Researcher: How does a small helical binder grip a surface where exposed isoleucines sit among arginines and small polar groups? The target is an ArnR1-like winged helix-turn-helix domain-containing protein from Methanobrevibacter.

Target sequence: MDKETIDAISYVQMSKYRMKVLIDLKEGLKIPSIIAESTGIRINHVSRTLKELKEKQLIIVLNPEKTQGRLYQITDLGKEVLKYIK

Starting 82-residue minibinder: QSAEEEAENNPEALKLFDNEEVITELRGYISMLKDAEDESKEFIKSMIKIIIKDLEIEMKEKGYSKTIEEAIKEAKEALKEN

In silico complex, binder last:
């Protein structure tokens, strides 16, 4: 397991919001409002958490030129991180 | 709590990022509701109601915002008319 993955595991484990949002995105592509509904986290906290996960390349935006209803998707790194999180 | 809740307690950062993306999604649902088929309307309305509640809580916790208030008023009118 490389250092990037180890650091990402710690980053996600430090935040219950990061953990919940990343797990939720295993289900498929979602926009922030759907993630909020699914996780019970307020949408403004979801939006901030998505920016944090994106900065660490755990998720990506599939339609970056749109500012409305951005579709978020878990990356292979994000899926790998979730293997080590309970 | 953990660093996640303390990191989330930067009110100016939260207002800047969350308001713009959140209001944009709310207005997207308002637009969808106006043109929606009957079977889709209940889902769209439920999403609008969730976002309104979250924005009202945001204003109570982080302070009044005219931009948020106007977005909520627009959303409530759309719910009433559809």
């Amino acid at each position: 397991m490389d250092k990037e993955t180890i650091d990402a595991i710690s980053y996600v484990q430090m935040s219950k919001y990061r953990m919940k949002v990343l797990i939720d995105l295993k289900e498929g592509l979602k926009i922030p409002s759907i993630i909020a509904e699914s996780t019970g986290i307020r949408i403004n906290h979801v939006s901030r958490t998505l920016k944090e996960l994106k900065e660490k390349q755990l998720i990506i935006v599939l339609n970056p030129e749109k500012t409305q209803g951005r579709l978020y998707q878990i990356t292979d790194l994000g899926k790998e991180v979730l293997k080590y999180i309970k | 709590q953990s660093a996640e809740e303390e990191a989330e307690n930067n009110p100016e950062a939260l207002k800047l990022f969350d308001n713009e993306e959140v209001i944009t999604e709310l207005r997207g649902y308002i637009s969808m509701l106006k043109d929606a088929e009957d079977e889709s309307k209940e889902f769209i309305k439920s999403m609008i109601k969730i976002i309104i509640k979250d924005l009202e809580i945001e204003m109570k916790e982080k302070g009044y915002s005219k931009t948020i208030e106007e977005a909520i008023k627009e959303a409530k009118e759309a719910l009433k008319e559809n």

Modeller: It has to cover the nonpolar patches while giving polar groups partners in place of water. The starting design mainly uses its third and fourth helices. All structures and outcomes here are computed, and none comes from measurement.

Researcher: Tell me whether the binder substitution T24G affects binding.

Modeller: It seems to: predicted binding weakens. Thr24, in the third helix, only grazes the target's loop residues Thr67 and Gln68, and the mutant has no reliable placement. So little contact hardly explains the loss. The starting design remains the running best.

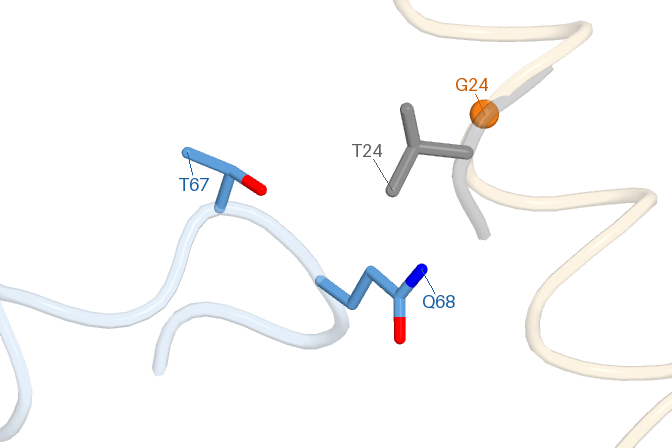
T24G overlaid on the earlier pose, with the old side chain gray, the new residue orange and target Thr67 and Gln68 blue. Here and below, any dashes link polar atoms that lie close in one sampled model; some don't hold up in repeat predictions, and the text doesn't count them.

Researcher: Will D18G let the binder engage the target more strongly?

Modeller: No, far less strongly in the prediction. Asp18 lies in a binder loop, lightly touching target Ser47 and Arg48. With glycine, the binding mode is uncertain. Losing a negative charge near an arginine, or loosening the loop, may be responsible.

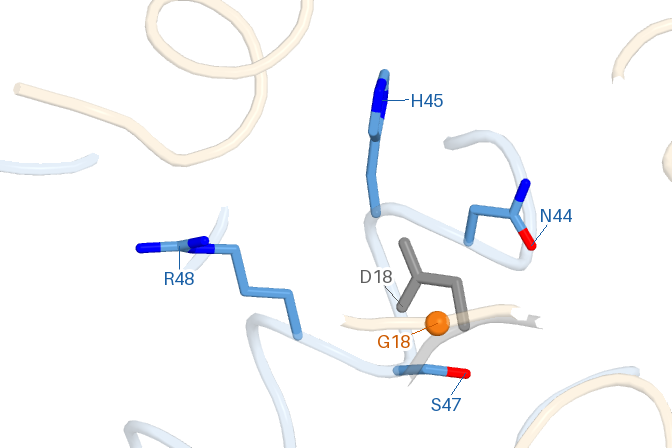
D18G beside target Asn44, His45, Ser47 and Arg48.

Researcher: Characterise the binding outcome of I50M.

Modeller: Greatly improved predicted binding. Ile50, in the fourth helix, makes no consistent contact, whereas methionine rests against Ser33, Ala36 and Glu37 of a target helix. Its longer, flexible side chain probably reaches a surface that branched isoleucine cannot. This mutant becomes the running best.

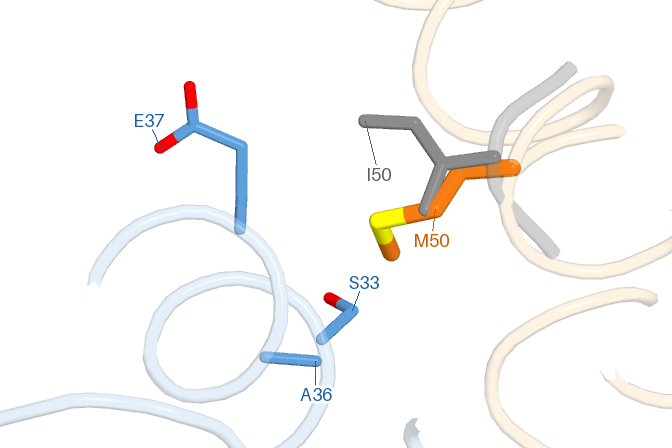
I50M with target Ser33, Ala36 and Glu37.

Researcher: With Met50 in place, does E58R affect binding?

Modeller: It seems to: modelled binding weakens sharply. Glu58, in the fourth helix, lies against target Asn44, and the arginine mutant cannot be placed with confidence. Reversing the charge near target Arg42 plausibly introduces repulsion, so glutamate stays.

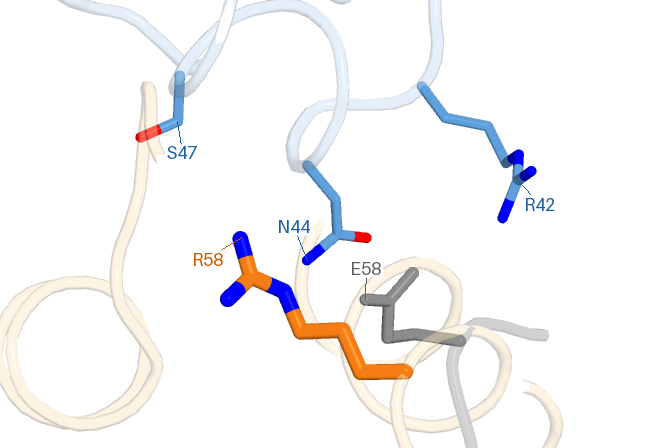
E58R overlaid on the earlier pose, with target Arg42, Asn44 and Ser47.

Researcher: Will E21Q give a stronger hold?

Modeller: No, a much weaker one is predicted. Glu21, in the third helix, touches target Pro32 and hydrogen-bonds to target Ser47 and Tyr72. Glutamine yields no dependable complex despite its similar size. The charged carboxylate may be the better acceptor for those hydroxyls, particularly with target Arg70 nearby.

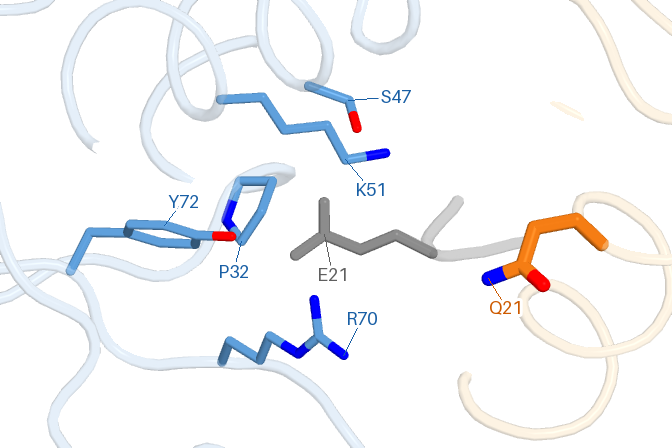
E21Q overlaid on the earlier pose, with target Pro32, Ser47, Lys51, Arg70 and Tyr72.

Researcher: What is the binding outcome of Y29I?

Modeller: Severely impaired binding, as computed. Tyr29, in the third helix, both leans on target Ser33 and hydrogen-bonds to it. The mutant's position is unresolved. Isoleucine has neither the ring's reach nor its hydroxyl, and either loss could matter.

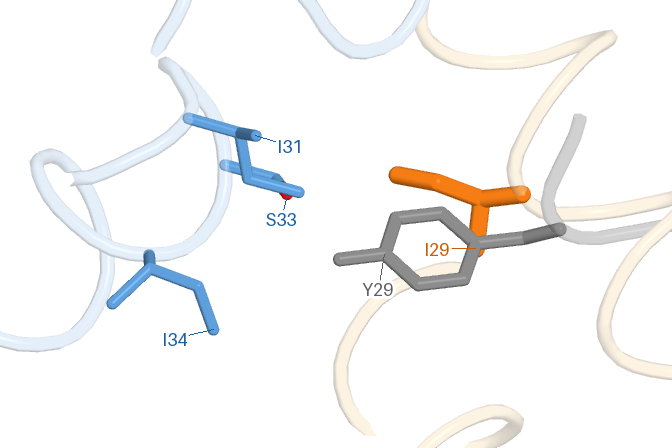
Y29I near target Ile31, Ser33 and Ile34.

Researcher: Tell me whether E25M changes how the binder binds.

Modeller: It appears to: predicted binding falls steeply. Glu25, in the third helix, nestles against target Ile31, Pro32, Ser33 and Gly69, hydrogen-bonding to the backbone and side chain of that serine. No convincing arrangement emerges with methionine, which could fill the space but presumably cannot replace those bonds.

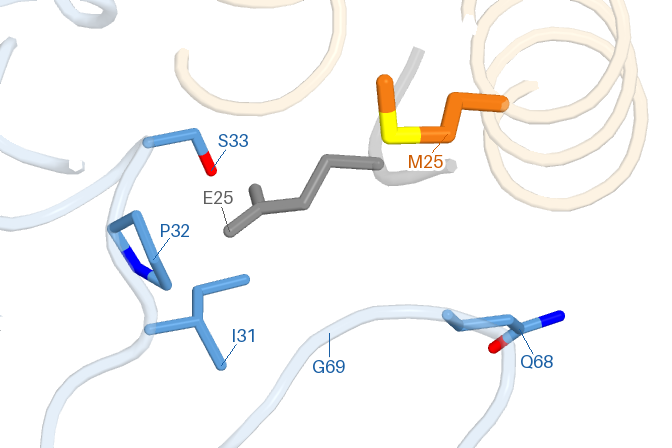
E25M overlaid on the earlier pose, with target Ile31, Pro32, Ser33, Gln68 and Gly69.

Researcher: Will D18G strengthen engagement now that the binder carries Met50?

Modeller: No, the modelled engagement is weaker. In this background Asp18 lies against target Arg48 and forms a salt bridge with it. Glycine makes a backbone hydrogen bond to target Ser47 instead, and binder Met47 loses contact with target Ile34. The new bond apparently does not repay those losses, so aspartate stays.

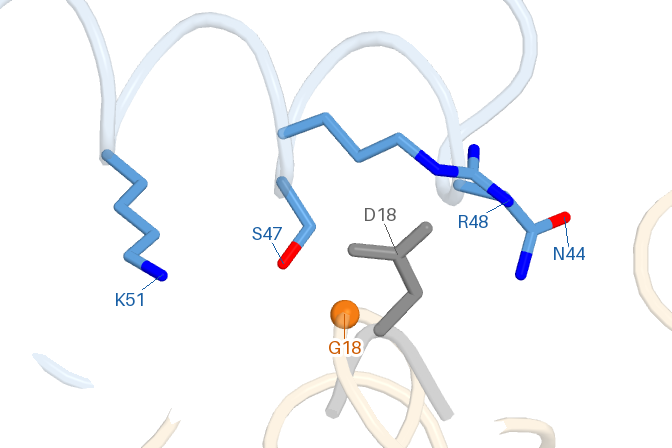
D18G with target Asn44, Ser47, Arg48 and Lys51.

Researcher: Characterise the outcome of E58L.

Modeller: Heavily impaired predicted binding. Glu58 contacts target Asn44, while leucine leaves the docking uncertain. Since a neutral side chain fares badly too, repulsion alone cannot explain this position. Both mutants remove a carboxylate from a positively charged neighbourhood, which is the likelier common cause.

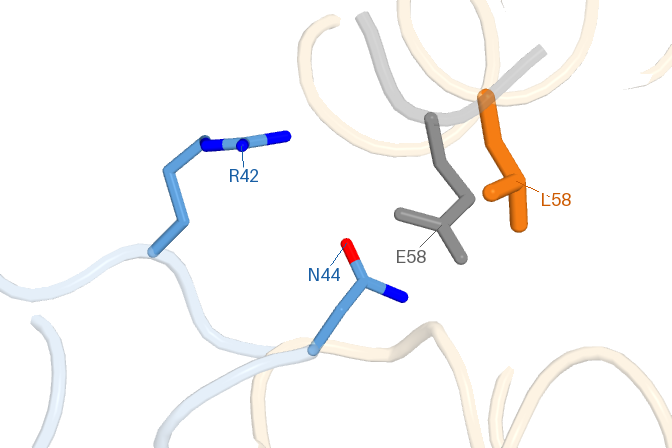
E58L overlaid on the earlier pose, with target Arg42 and Asn44.

Researcher: Does L55P affect binding?

Modeller: It seems to: computed binding is far weaker. Leu55, in the fourth helix, only brushes target Asn44, and the mutant has no trustworthy placement. Proline lacks the backbone amide hydrogen that a helix uses, so it may distort this one, besides removing leucine's bulk.

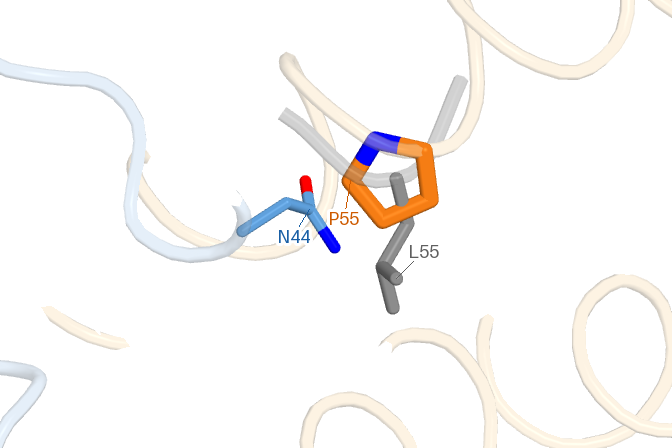
L55P overlaid on the earlier pose, with target Asn44.

Researcher: Will T24G let the Met50 design engage more strongly?

Modeller: Yes, more strongly in the prediction. Here Thr24 rests on target Thr67, while glycine just skims target Thr67 and Gln68. The contacts do not explain the gain. The same substitution ranks worse in the starting design, so its effect may depend on the background. The running best now carries T24G/I50M.

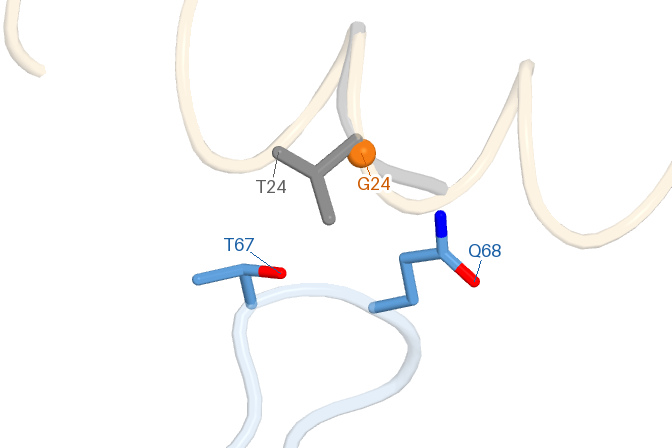
T24G beside target Thr67 and Gln68.

Researcher: How would you characterise E61I?

Modeller: Greatly impaired binding is expected. Glu61, in the fourth helix, forms a salt bridge with target Arg42. Isoleucine cannot pair with that charge, which may be why the mutant has no well-defined binding mode.

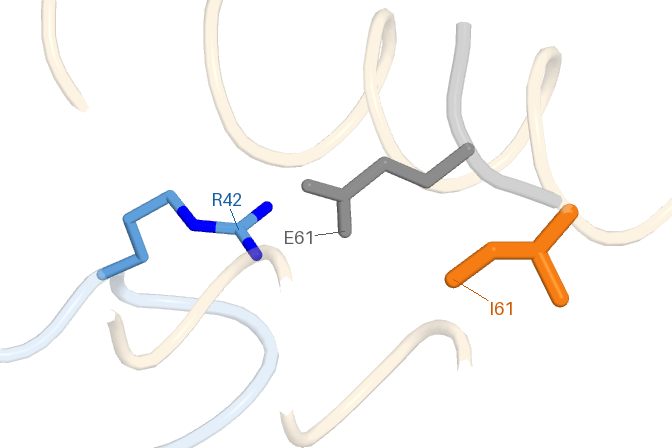
E61I overlaid on the earlier pose, with target Arg42.

Researcher: Tell me whether E25A affects binding.

Modeller: It seems to: predicted binding weakens drastically. Glu25 fits against target Ile31, Pro32, Ser33 and Gly69 and hydrogen-bonds to the serine, whereas alanine gives no credible pose. Both a long and a short nonpolar replacement fare badly, which points to the carboxylate and its hydrogen bonds.

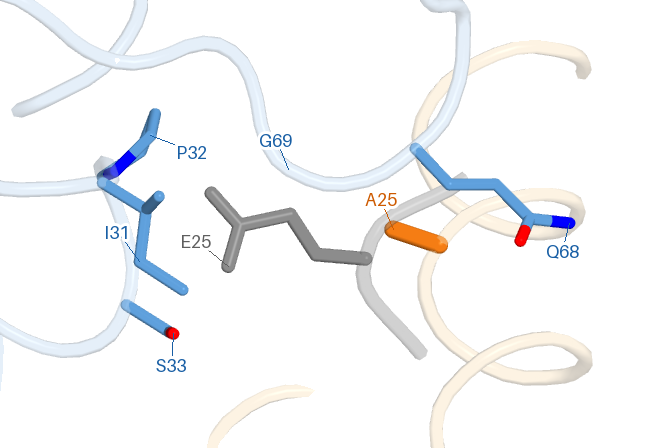
E25A overlaid on the earlier pose, with target Ile31, Pro32, Ser33, Gln68 and Gly69.

Researcher: Will D54Q make the binder hold more tightly?

Modeller: No, far less tightly as modelled. Asp54, in the fourth helix, sits against target Arg42 and Ile43 and hydrogen-bonds to the latter's backbone. The mutant's placement is in doubt. Glutamine is longer and neutral, so it probably fits that backbone less well and gives up attraction to the arginine.

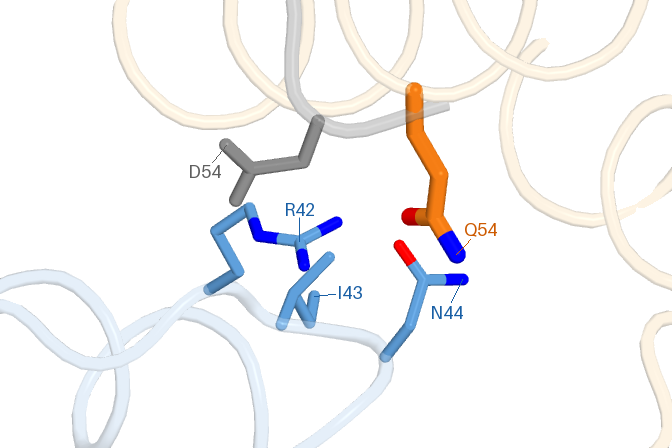
D54Q overlaid on the earlier pose, with target Arg42, Ile43 and Asn44.

Researcher: Characterise the binding outcome of F43I.

Modeller: Much poorer predicted binding. Phe43, in the fourth helix, makes only glancing contact with target Ile34 in the running best. Isoleucine makes no lasting contact, and binder Glu25 loses its close fit against target Ser33. The ring may help seat the neighbouring interface, which would make it more important than its own contact suggests.

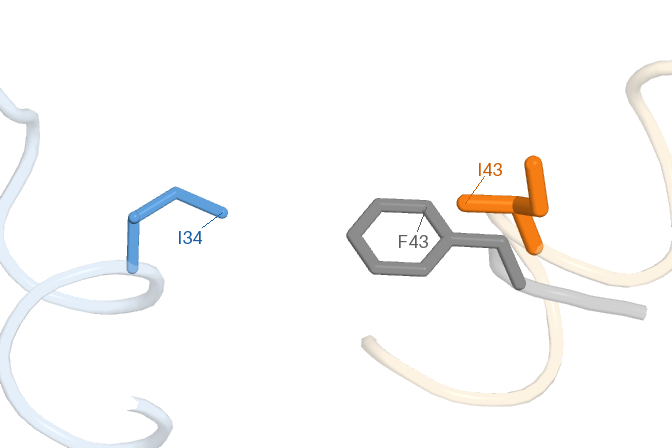
F43I near target Ile34.

Researcher: Does L55I alter binding?

Modeller: It appears to: computed binding drops a long way. Leu55 has just a marginal contact with target Asn44, yet its isomer gives no reliable complex. Proline's backbone effect therefore cannot be the whole story at this position. Leucine's shape or helix preference may support the binder's fold, though the contacts cannot settle that.

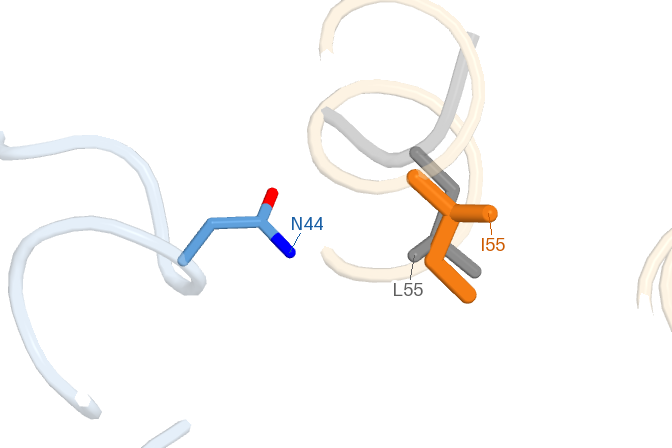
L55I overlaid on the earlier pose, with target Asn44.

Researcher: Will K62Y let the binder engage more strongly?

Modeller: Yes, stronger engagement is predicted. Lys62, in the fourth helix, has no persistent target contact. Tyrosine lightly touches target His45 and Arg48, and binder Val22 gains contact with target Asn44. Removing a positive charge near the arginine may help, as may the added ring. This mutant becomes the running best.

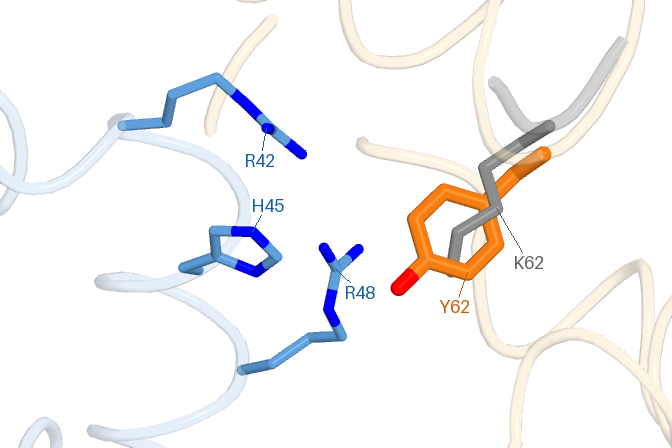
K62Y with target Arg42, His45 and Arg48.

Researcher: Which design ranks best overall?

Modeller: The one carrying T24G/I50M/K62Y. It ranks far above the start, and its interface is predicted with confidence.

Its sequence: QSAEEEAENNPEALKLFDNEEVIGELRGYISMLKDAEDESKEFIKSMIKMIIKDLEIEMKEYGYSKTIEEAIKEAKEALKEN

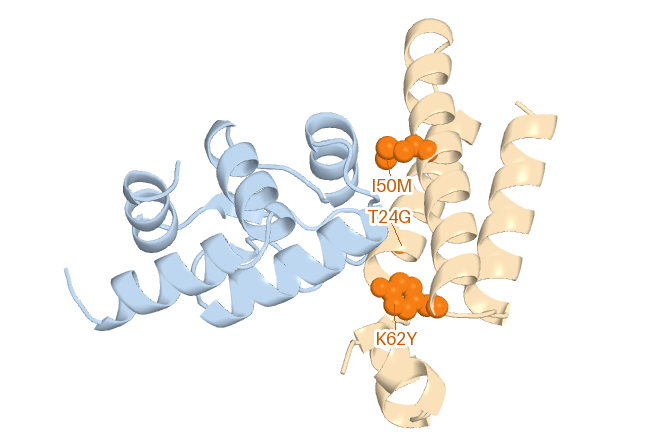
The whole final complex, with the target pale blue, the binder pale orange and side chains that differ from the start as orange spheres.

Researcher: What does this target want from a binder?

Modeller: On the binder's third helix, the predictions favor precise hydrogen-bond partners. Glu25 meets the backbone and hydroxyl of target Ser33, and Tyr29 bonds to the same residue. Glu21 bonds to target Ser47 and Tyr72, and in the final model it also pairs with target Arg70.

On the fourth helix, they favor acids facing the target's arginines. The short Asp54 reaches the backbone of target Ile43, Glu61 pairs with target Arg42, and Glu58 bridges target Arg42 and Arg48 in the final model. Nonpolar side chains fill in around them: binder Val22 and Ile51 cover target Ile43, while Met47 and the long, flexible Met50 lie along the target helix bearing Ser33 and Glu37.

The predictions also favor binder Asp18, Phe43, Leu55 and Tyr62, although their contacts are light or vary between models, and they favor Gly24 only in the background containing Met50. They argue against neutralising or reversing the interface acids, trading the aromatic rings at 29 and 43 for isoleucine, and assuming that a residue with little target contact is free to change.